The target is a DUF3601 domain-containing protein from Mucilaginibacter: MSSDEFNKLGYHKKTEAVLTGTFLADRLTDHFYVKLYNLDNFYIEVFFDDRSHLIVKFRAFEHTLFVLPYLEEVKIAV

The starting binder is an antibody Fv, numbered sequentially along each chain: VH: QVQLVQSGAEVKKPGASVKVSCKAFGYTFIMYNIHWVRQAPGQGLEWVGWINPNKGFTNYAQKFQGRVTMTRDTSISTAYMELSRLRSDDTAVYYCAREANATSALDIWGQGTMVTVSS VL: DIQMTQSPSSVSASVGDRVTIACRASESININLNWYQQRPGKAPQLLIYAAKYLESGVPSRFSGSGSGTDFTLTINSLQPEDFATYYCQQDPDDPFTFGGGTKLEIK

The predicted pose of the binder on its target:
Amino acid sequence: MSSDEFNKLGYHKKTEAVLTGTFLADRLTDHFYVKLYNLDNFYIEVFFDDRSHLIVKFRAFEHTLFVLPYLEEVKIAV
Amino acid sequence: QVQLVQSGAEVKKPGASVKVSCKAFGYTFIMYNIHWVRQAPGQGLEWVGWINPNKGFTNYAQKFQGRVTMTRDTSISTAYMELSRLRSDDTAVYYCAREANATSALDIWGQGTMVTVSS
Amino acid sequence: DIQMTQSPSSVSASVGDRVTIACRASESININLNWYQQRPGKAPQLLIYAAKYLESGVPSRFSGSGSGTDFTLTINSLQPEDFATYYCQQDPDDPFTFGGGTKLEIK
């Protein structure tokens, strides 16, 4: 599916679609735990409230700028 | 600093169109949706719609379907809202606002553009 | 569409008072509720997001609570700058809808 088709899905269908994708990385923000997935030719961020663990947002994107926060999770072993 | 700067006040006659601009500063424009919200004098806030600046996808409130067009120019980090077939009850302040990344809360607002529709 | 009912429509209070403003959604929105402050002649500003988290720079006298359909904004020890109109807004579903507003006036 395309990112546009994903964005048109209802909340439950978005959750099902993310489960068919590949988990890539996660990150923390002030109040949210974020999981990054790859689905087909695009990426999906799933934002979870850190306290309640409820999903508050899905963000689908193709642009690599959205991946930059996850590069901070890569540690260079020397 | 992060901000949204809107075009100046407009006075229009019924039946005309208006196009309001919203220029983004201090952040990566394509990474955040832009919403348009209006407020008639002495009234509350009314959602008009949003645009995704990366792909140009839009969603409009049903009330405005067929009369509103939201566009953007990513080369100048600017969003636009055009409202056609104006009538007197379209008189309002029109705000652009940025949708946050982690929630869909509107975390940065423009200063507003007064649009007055009078004969 | 999700309807947001806000009460009271106005409240008169003094500096130092505690004020509570209620917001009710027509169906469950979990914690996807935001509060905005609008001072006279100014654009709205985000105050609280996800029902309970303060936006950066918002004083700790503001607090939000609730989940599901019933939400509250509480202002402890009102300051002169807090006299404004407050709006709640749901964000899980289009169309995004706002409450009717609560005007907080000096007594």

The site centers on target strands carrying Phe32, Phe47, Asp49, Val56, Lys57 and Arg59, flanked by loops and helices. The antibody's CDR-H3 lies along these strands, with the light chain beside it. All structures and outcomes here are computed, and none has been checked by experiment. Each design is compared with the baseline, the best design so far.

Problem: Is binding diminished in the heavy-chain Ala100Leu + Thr103Ile design?

Solution: Yes, predicted binding is greatly diminished. In the baseline, both CDR-H3 residues make backbone hydrogen bonds with target Lys57, and Thr103 rests against target Phe32. The new design cannot be placed reliably. Larger side chains may disturb this close fit, but neither swap can be blamed alone.

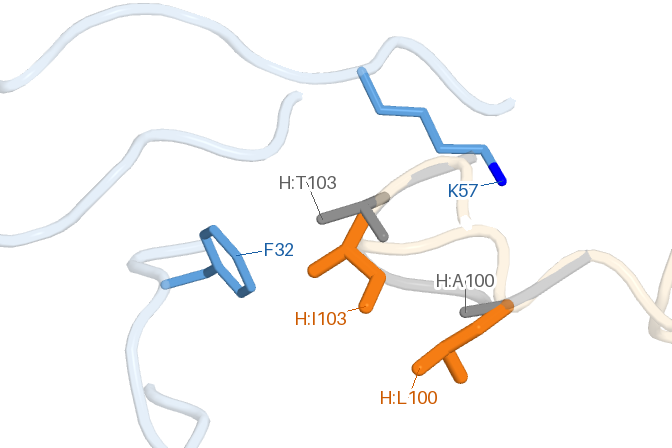
Heavy-chain Ala100Leu + Thr103Ile is overlaid on the baseline pose near target Phe32 and Lys57, with old side chains gray, new ones orange and target residues blue. Here and below, any dashes link polar atoms that lie close in one sampled model; the description keeps to bonds found in a majority of the models.

Problem: Is binding impaired by heavy-chain Phe57Tyr + Asn101Pro?

Solution: Yes, it is predicted to be impaired, and the pose becomes uncertain. Phe57 in CDR-H2 originally meets target Asp4, while Asn101 in CDR-H3 hydrogen-bonds with target Lys57 and Arg59. Proline lacks both a backbone NH and a polar side chain, which may make it a poor fit here.

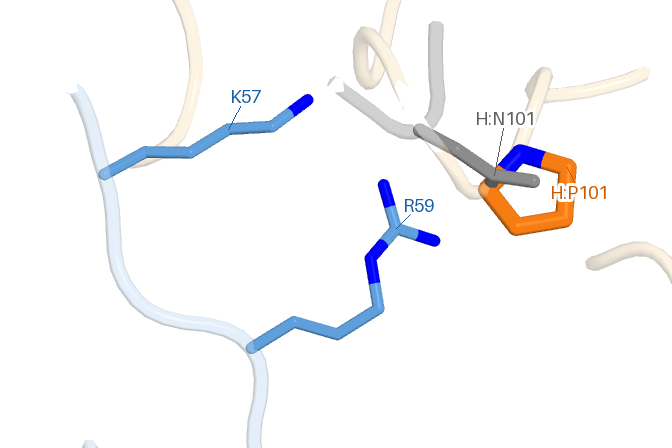
Heavy-chain Asn101Pro is shown with target Lys57 and Arg59.

Problem: Would heavy-chain Ala100Gln + light-chain Lys52Ser disrupt binding?

Solution: No, it enhances predicted binding and becomes the baseline. Gln100 keeps the backbone bond to target Lys57. In CDR-L2, Lys52 forms a salt bridge with target Asp49 but sits near the positive target Arg51, which Ser52 only grazes. Relief of that repulsion may outweigh the lost bridge. Elsewhere, light-chain Asn32 gains a hydrogen bond to the target's Val56 backbone, and light-chain Tyr53 meets target Phe32.

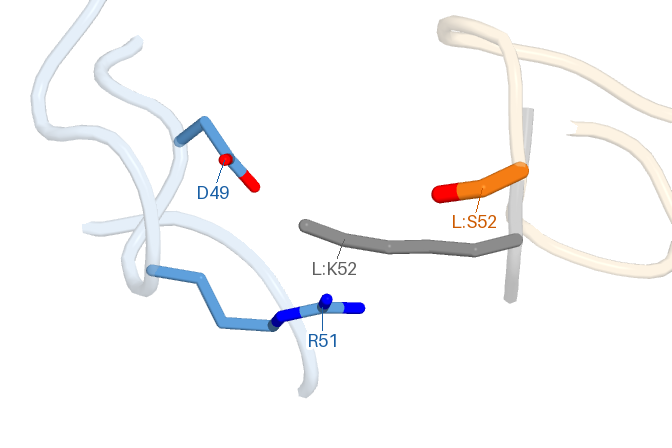
Light-chain Lys52Ser is shown with target Asp49 and Arg51.

Problem: By your best estimate, does light-chain Tyr49Leu + Ala50Pro strengthen, weaken or preserve binding?

Solution: It weakens binding, by the computed estimate. Framework Tyr49 lies against target Phe32, whereas Leu49 merely brushes target His31. Pro50 in CDR-L2 gains contact with target Val56, but neighboring contacts shift and light-chain Asn32 loses its hydrogen bond. The gains apparently do not cover the losses.

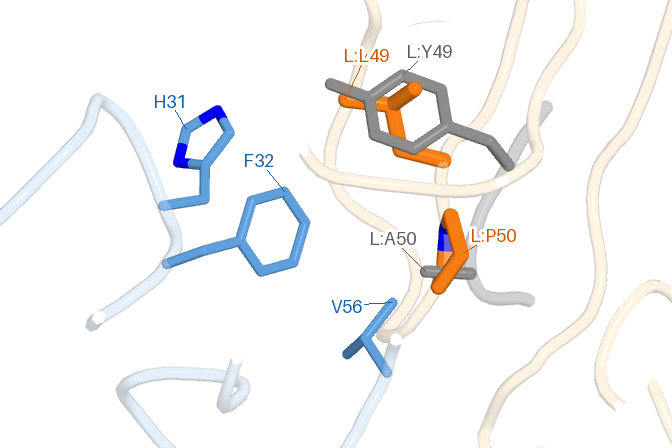
Light-chain Tyr49Leu + Ala50Pro is shown with target His31, Phe32 and Val56.

Problem: Will heavy-chain Ile30Val + Phe57Arg let the binder engage the target more strongly?

Solution: No, less strongly, as modelled. Arg57 gains a salt bridge with target Asp4 but lacks the phenylalanine's contact with target Ser3. In CDR-H1, the shorter Val30 gives up packing against target His63, and the light-chain Asn32 bond disappears again. A new charge pair need not improve the whole interface.

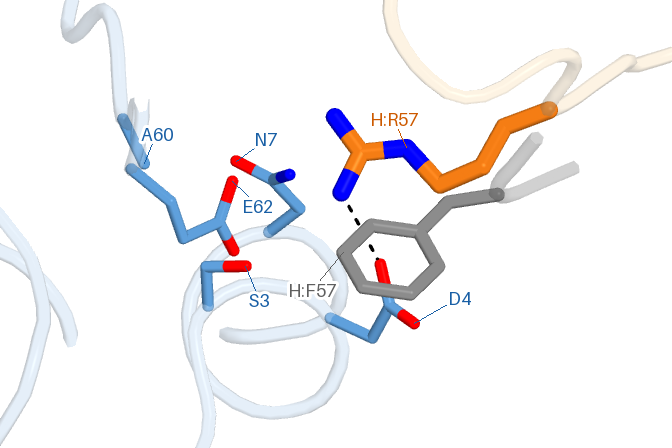
Heavy-chain Phe57Arg is shown with target Ser3, Asp4 and Asn7.

Problem: Is binding diminished in the heavy-chain Phe57Tyr + light-chain Asn32Phe design?

Solution: Yes, the prediction falls sharply, with no dependable pose. Asn32 in CDR-L1 normally nestles against target Val56 and bonds to its backbone. A phenyl ring cannot make that bond and may crowd the spot, though Tyr57, replacing the ring beside target Ser3 and Asp4, could also contribute.

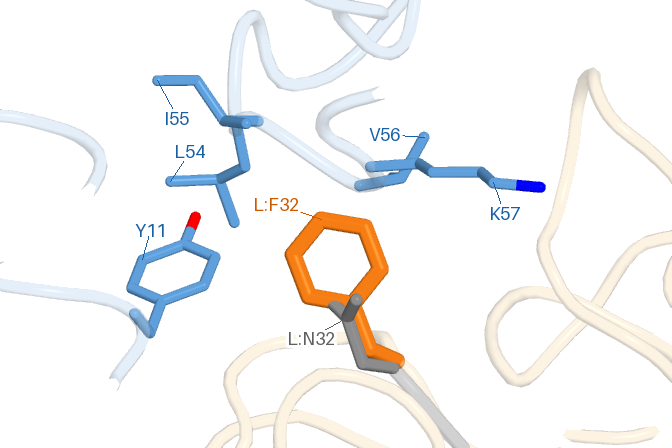
Light-chain Asn32Phe is overlaid on the baseline pose near target Tyr11, Val56 and Lys57.

Problem: Is binding impaired by heavy-chain Thr103Tyr + Ser104Asp?

Solution: Yes, severely, according to the prediction. The baseline's Thr103 sits against target Phe32, and Ser104 skims target Lys57. Aspartate might seem a natural partner for that lysine, but no trustworthy pose emerges to support the idea. Tyrosine may be too large for the threonine's space.

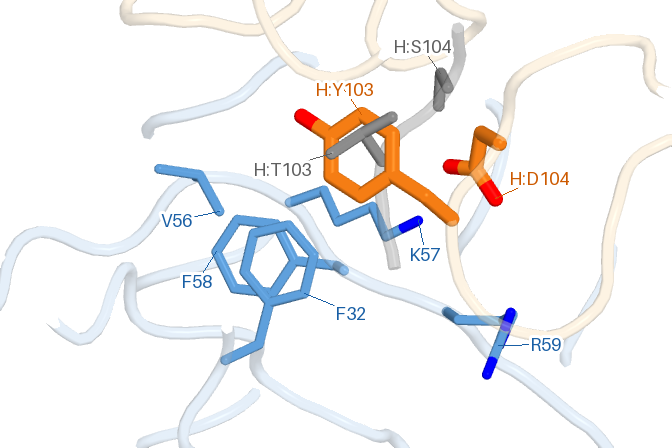
Heavy-chain Thr103Tyr + Ser104Asp is shown with target Phe32, Val56 and Lys57.

Problem: Would heavy-chain Ser104Trp + light-chain Asn32Ser disrupt binding?

Solution: Yes, modelled binding is badly disrupted, and the new contacts cannot be read reliably. Tryptophan adds considerable bulk where serine lightly meets target Lys57. Meanwhile, Ser32 may be too short to keep the asparagine's bond to target Val56. Either could explain the drop.

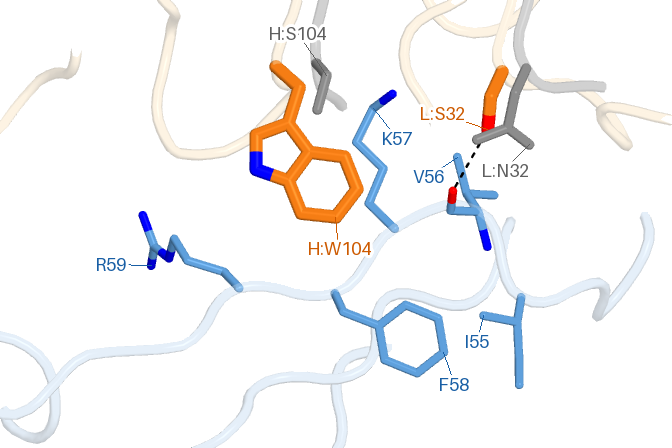
Heavy-chain Ser104Trp + light-chain Asn32Ser is shown with target Val56 and Lys57.

Problem: Would you estimate that heavy-chain Asn54Thr + Thr103Met strengthens, weakens or preserves binding?

Solution: It greatly weakens predicted binding and leaves the pose unresolved. Asn54 in CDR-H2 contacts target His63 in the baseline, so that swap may matter. Still, another larger replacement for Thr103 accompanies a steep fall, suggesting little room beside target Phe32 and Lys57.

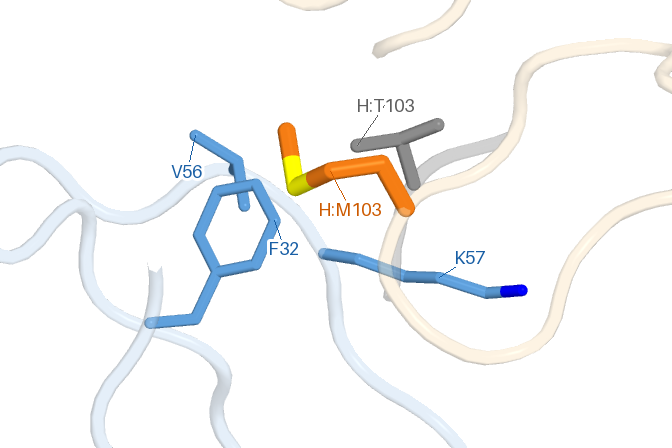
Heavy-chain Thr103Met is overlaid on the baseline pose near target Phe32, Val56 and Lys57.

Problem: Will heavy-chain Met31Ile + Asn54Ser let the binder engage more strongly?

Solution: No, it is expected to bind about as strongly, so the baseline stays. In CDR-H1, Ile31 covers target Leu65 and Phe66 as methionine does, suggesting that either hydrophobic side chain suits this patch. Ser54 retains only faint contact with target His63, at little apparent cost.

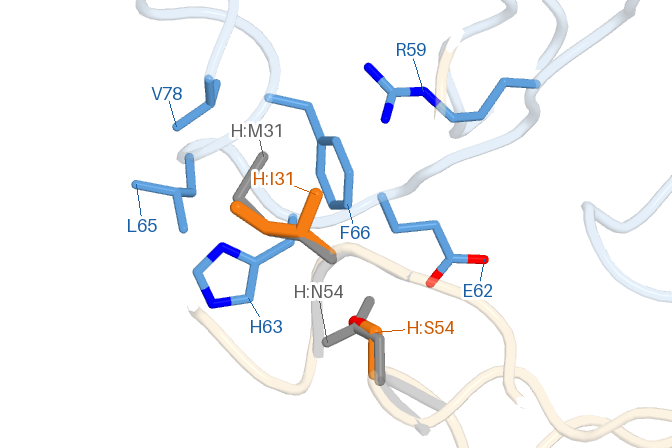
Heavy-chain Met31Ile + Asn54Ser is shown with target His63, Leu65 and Phe66.

Problem: Is binding diminished in the heavy-chain Ile30Leu + Thr58Val design?

Solution: No, predicted binding is about the same, and neither swap is kept. Leu30 exchanges isoleucine's packing against target His63 for glancing contacts with His63 and Phe66. In CDR-H2, Val58 loses threonine's slight touch on target Lys8. These contacts seem to contribute little.

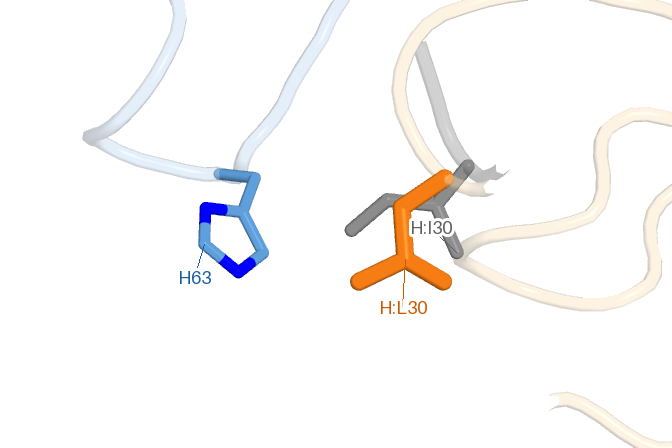
Heavy-chain Ile30Leu is shown with target His63.

Problem: Is binding impaired by heavy-chain Thr28Leu + Thr103Gln?

Solution: Yes, computed binding is heavily impaired, without a credible pose. Thr28 in CDR-H1 scarcely reaches target Leu65, so suspicion falls on replacing Thr103 beside target Phe32 and Lys57. Glutamine is also polar, which suggests that size and shape matter there more than polarity alone.

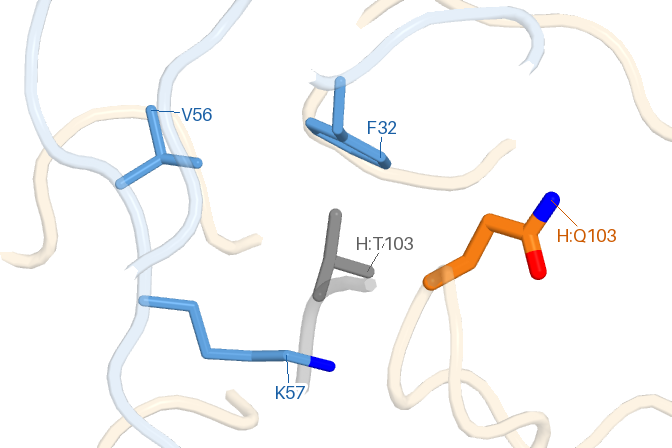
Heavy-chain Thr103Gln is shown with target Phe32, Val56 and Lys57.

Problem: Would heavy-chain Asn101Glu + light-chain Pro92Ile disrupt binding?

Solution: No, it greatly enhances predicted binding, and both swaps enter the baseline. Where Asn101 hydrogen-bonds to target Arg59, Glu101 forms salt bridges with target Arg27 and Arg59. It also lies against target Phe47 and keeps the backbone bond to target Lys57. In CDR-L3, Ile92 contacts target Tyr11 as proline does, while light-chain Asn30 gains a hydrogen bond to that tyrosine. Matching the arginines' charge is the likeliest explanation, though the swaps are not tested separately.

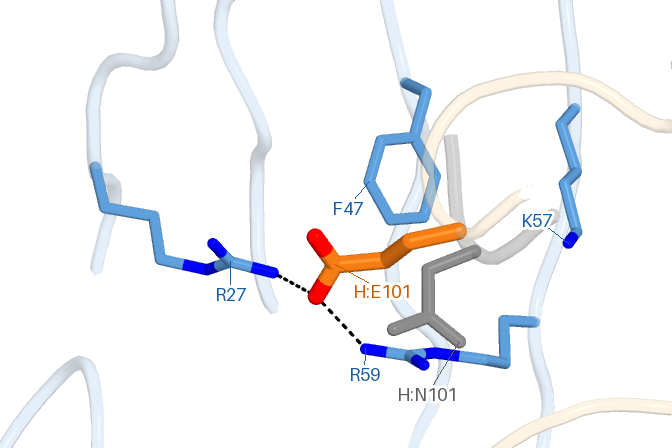
Heavy-chain Asn101Glu is shown with target Arg27, Phe47, Lys57 and Arg59.

Problem: What is your best estimate for heavy-chain Glu101Met + light-chain Tyr49His: stronger, weaker or preserved binding?

Solution: Weaker, by this prediction. Met101 keeps the backbone bond and contact with target Arg59, but a neutral side chain cannot form the salt bridges. His49 hardly reaches target Phe32, and light-chain Ala50 and Tyr53 lose their packing against that ring too. Both charge and aromatic contact probably count.

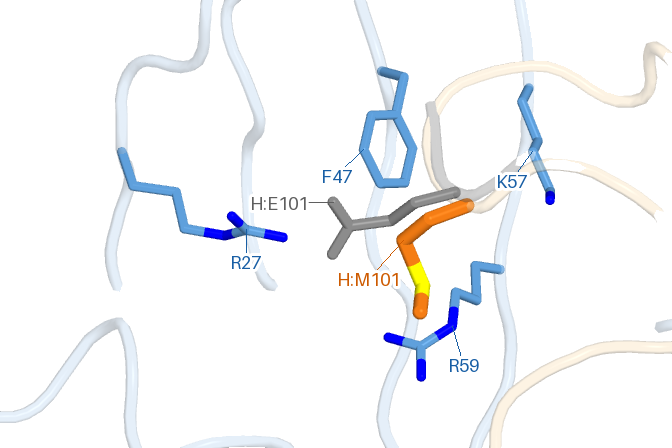
Heavy-chain Glu101Met is shown with target Arg27, Phe47, Lys57 and Arg59.

Problem: Will heavy-chain Asn52Asp + Ser104Asn let the binder engage more strongly?

Solution: Yes, more strongly, as modelled, and this becomes the baseline. Asn104 settles against target Lys57, which serine only skims. Position 52 in CDR-H2 has no steady target contact before or after, so any effect there is presumably indirect. Nearby, heavy-chain Lys55 gains a hydrogen bond to target Ser3 and a salt bridge with target Asp4, and heavy-chain Phe57 reaches target Asn7. Some packing against target Arg59 and Phe32 is lost.

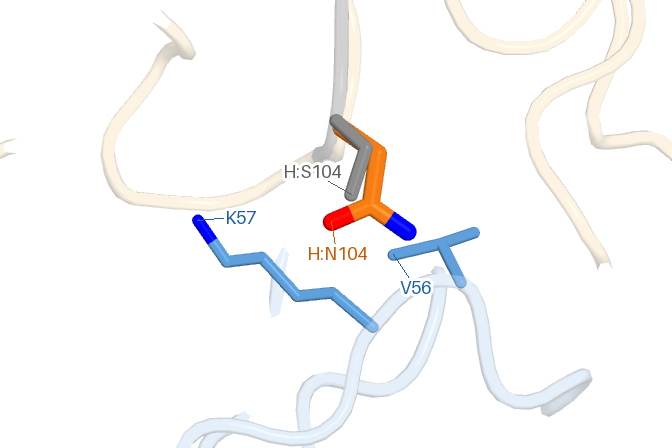
Heavy-chain Ser104Asn is shown with target Val56 and Lys57.

Problem: Is binding diminished in the heavy-chain Asn54Lys + Asn59Lys design?

Solution: No, predicted binding is roughly unchanged, and the baseline stands. In CDR-H2, Lys54 leans on target Phe66, which asparagine only brushes, while position 59 stays in marginal contact with target Lys8. Neither added charge finds a salt-bridge partner.

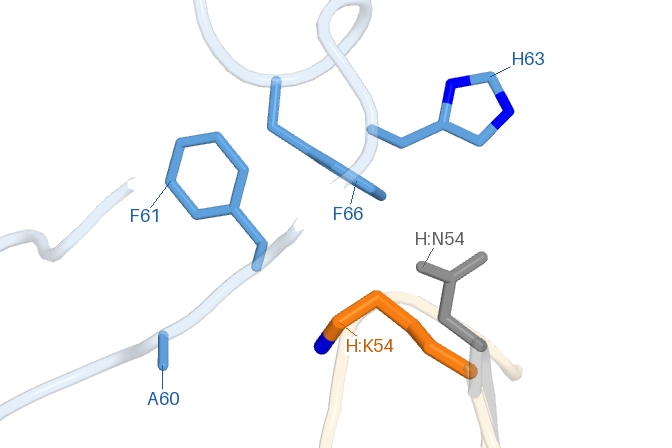
Heavy-chain Asn54Lys is shown with target His63 and Phe66.

The best design overall carries heavy-chain Asn52Asp + Ala100Gln + Asn101Glu + Ser104Asn and light-chain Lys52Ser + Pro92Ile. Its interface is modelled with confidence, and it is predicted to bind far better than the start.

Its sequence is: VH: QVQLVQSGAEVKKPGASVKVSCKAFGYTFIMYNIHWVRQAPGQGLEWVGWIDPNKGFTNYAQKFQGRVTMTRDTSISTAYMELSRLRSDDTAVYYCAREQEATNALDIWGQGTMVTVSS VL: DIQMTQSPSSVSASVGDRVTIACRASESININLNWYQQRPGKAPQLLIYAASYLESGVPSRFSGSGSGTDFTLTINSLQPEDFATYYCQQDIDDPFTFGGGTKLEIK

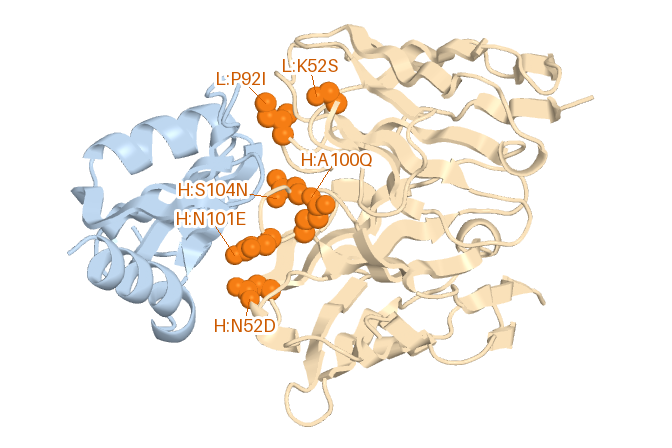
The whole final complex shows the target in pale blue, the binder in pale orange and side chains that differ from the start as orange spheres.

For this target, the predictions favor a CDR-H3 that makes backbone hydrogen bonds with target Lys57 and answers the site's positive charge: heavy-chain Glu99 faces target Lys57, and heavy-chain Glu101 faces target Arg27 and Arg59. Compact heavy-chain Ala102 and Thr103 fit against target Phe32, followed by a modest, neutral Asn104.

Around that core, they favor light-chain Tyr49 and Tyr53 against target Phe32, light-chain Asn32 bonded to the target's Val56 backbone, and light-chain Asn30 and Ile92 at target Tyr11. Heavy-chain Lys55 pairs with target Asp4 and Glu62, heavy-chain Phe57 covers the target helix around Asn7, and a hydrophobic heavy-chain residue 31 meets target Phe66.

Because the swaps come in pairs, individual blame remains an inference. With that caution, the predictions argue against larger residues at heavy-chain 103, proline or loss of the acid at heavy-chain 101, replacing light-chain Asn32 or Tyr49, and placing a positive charge beside target Arg51.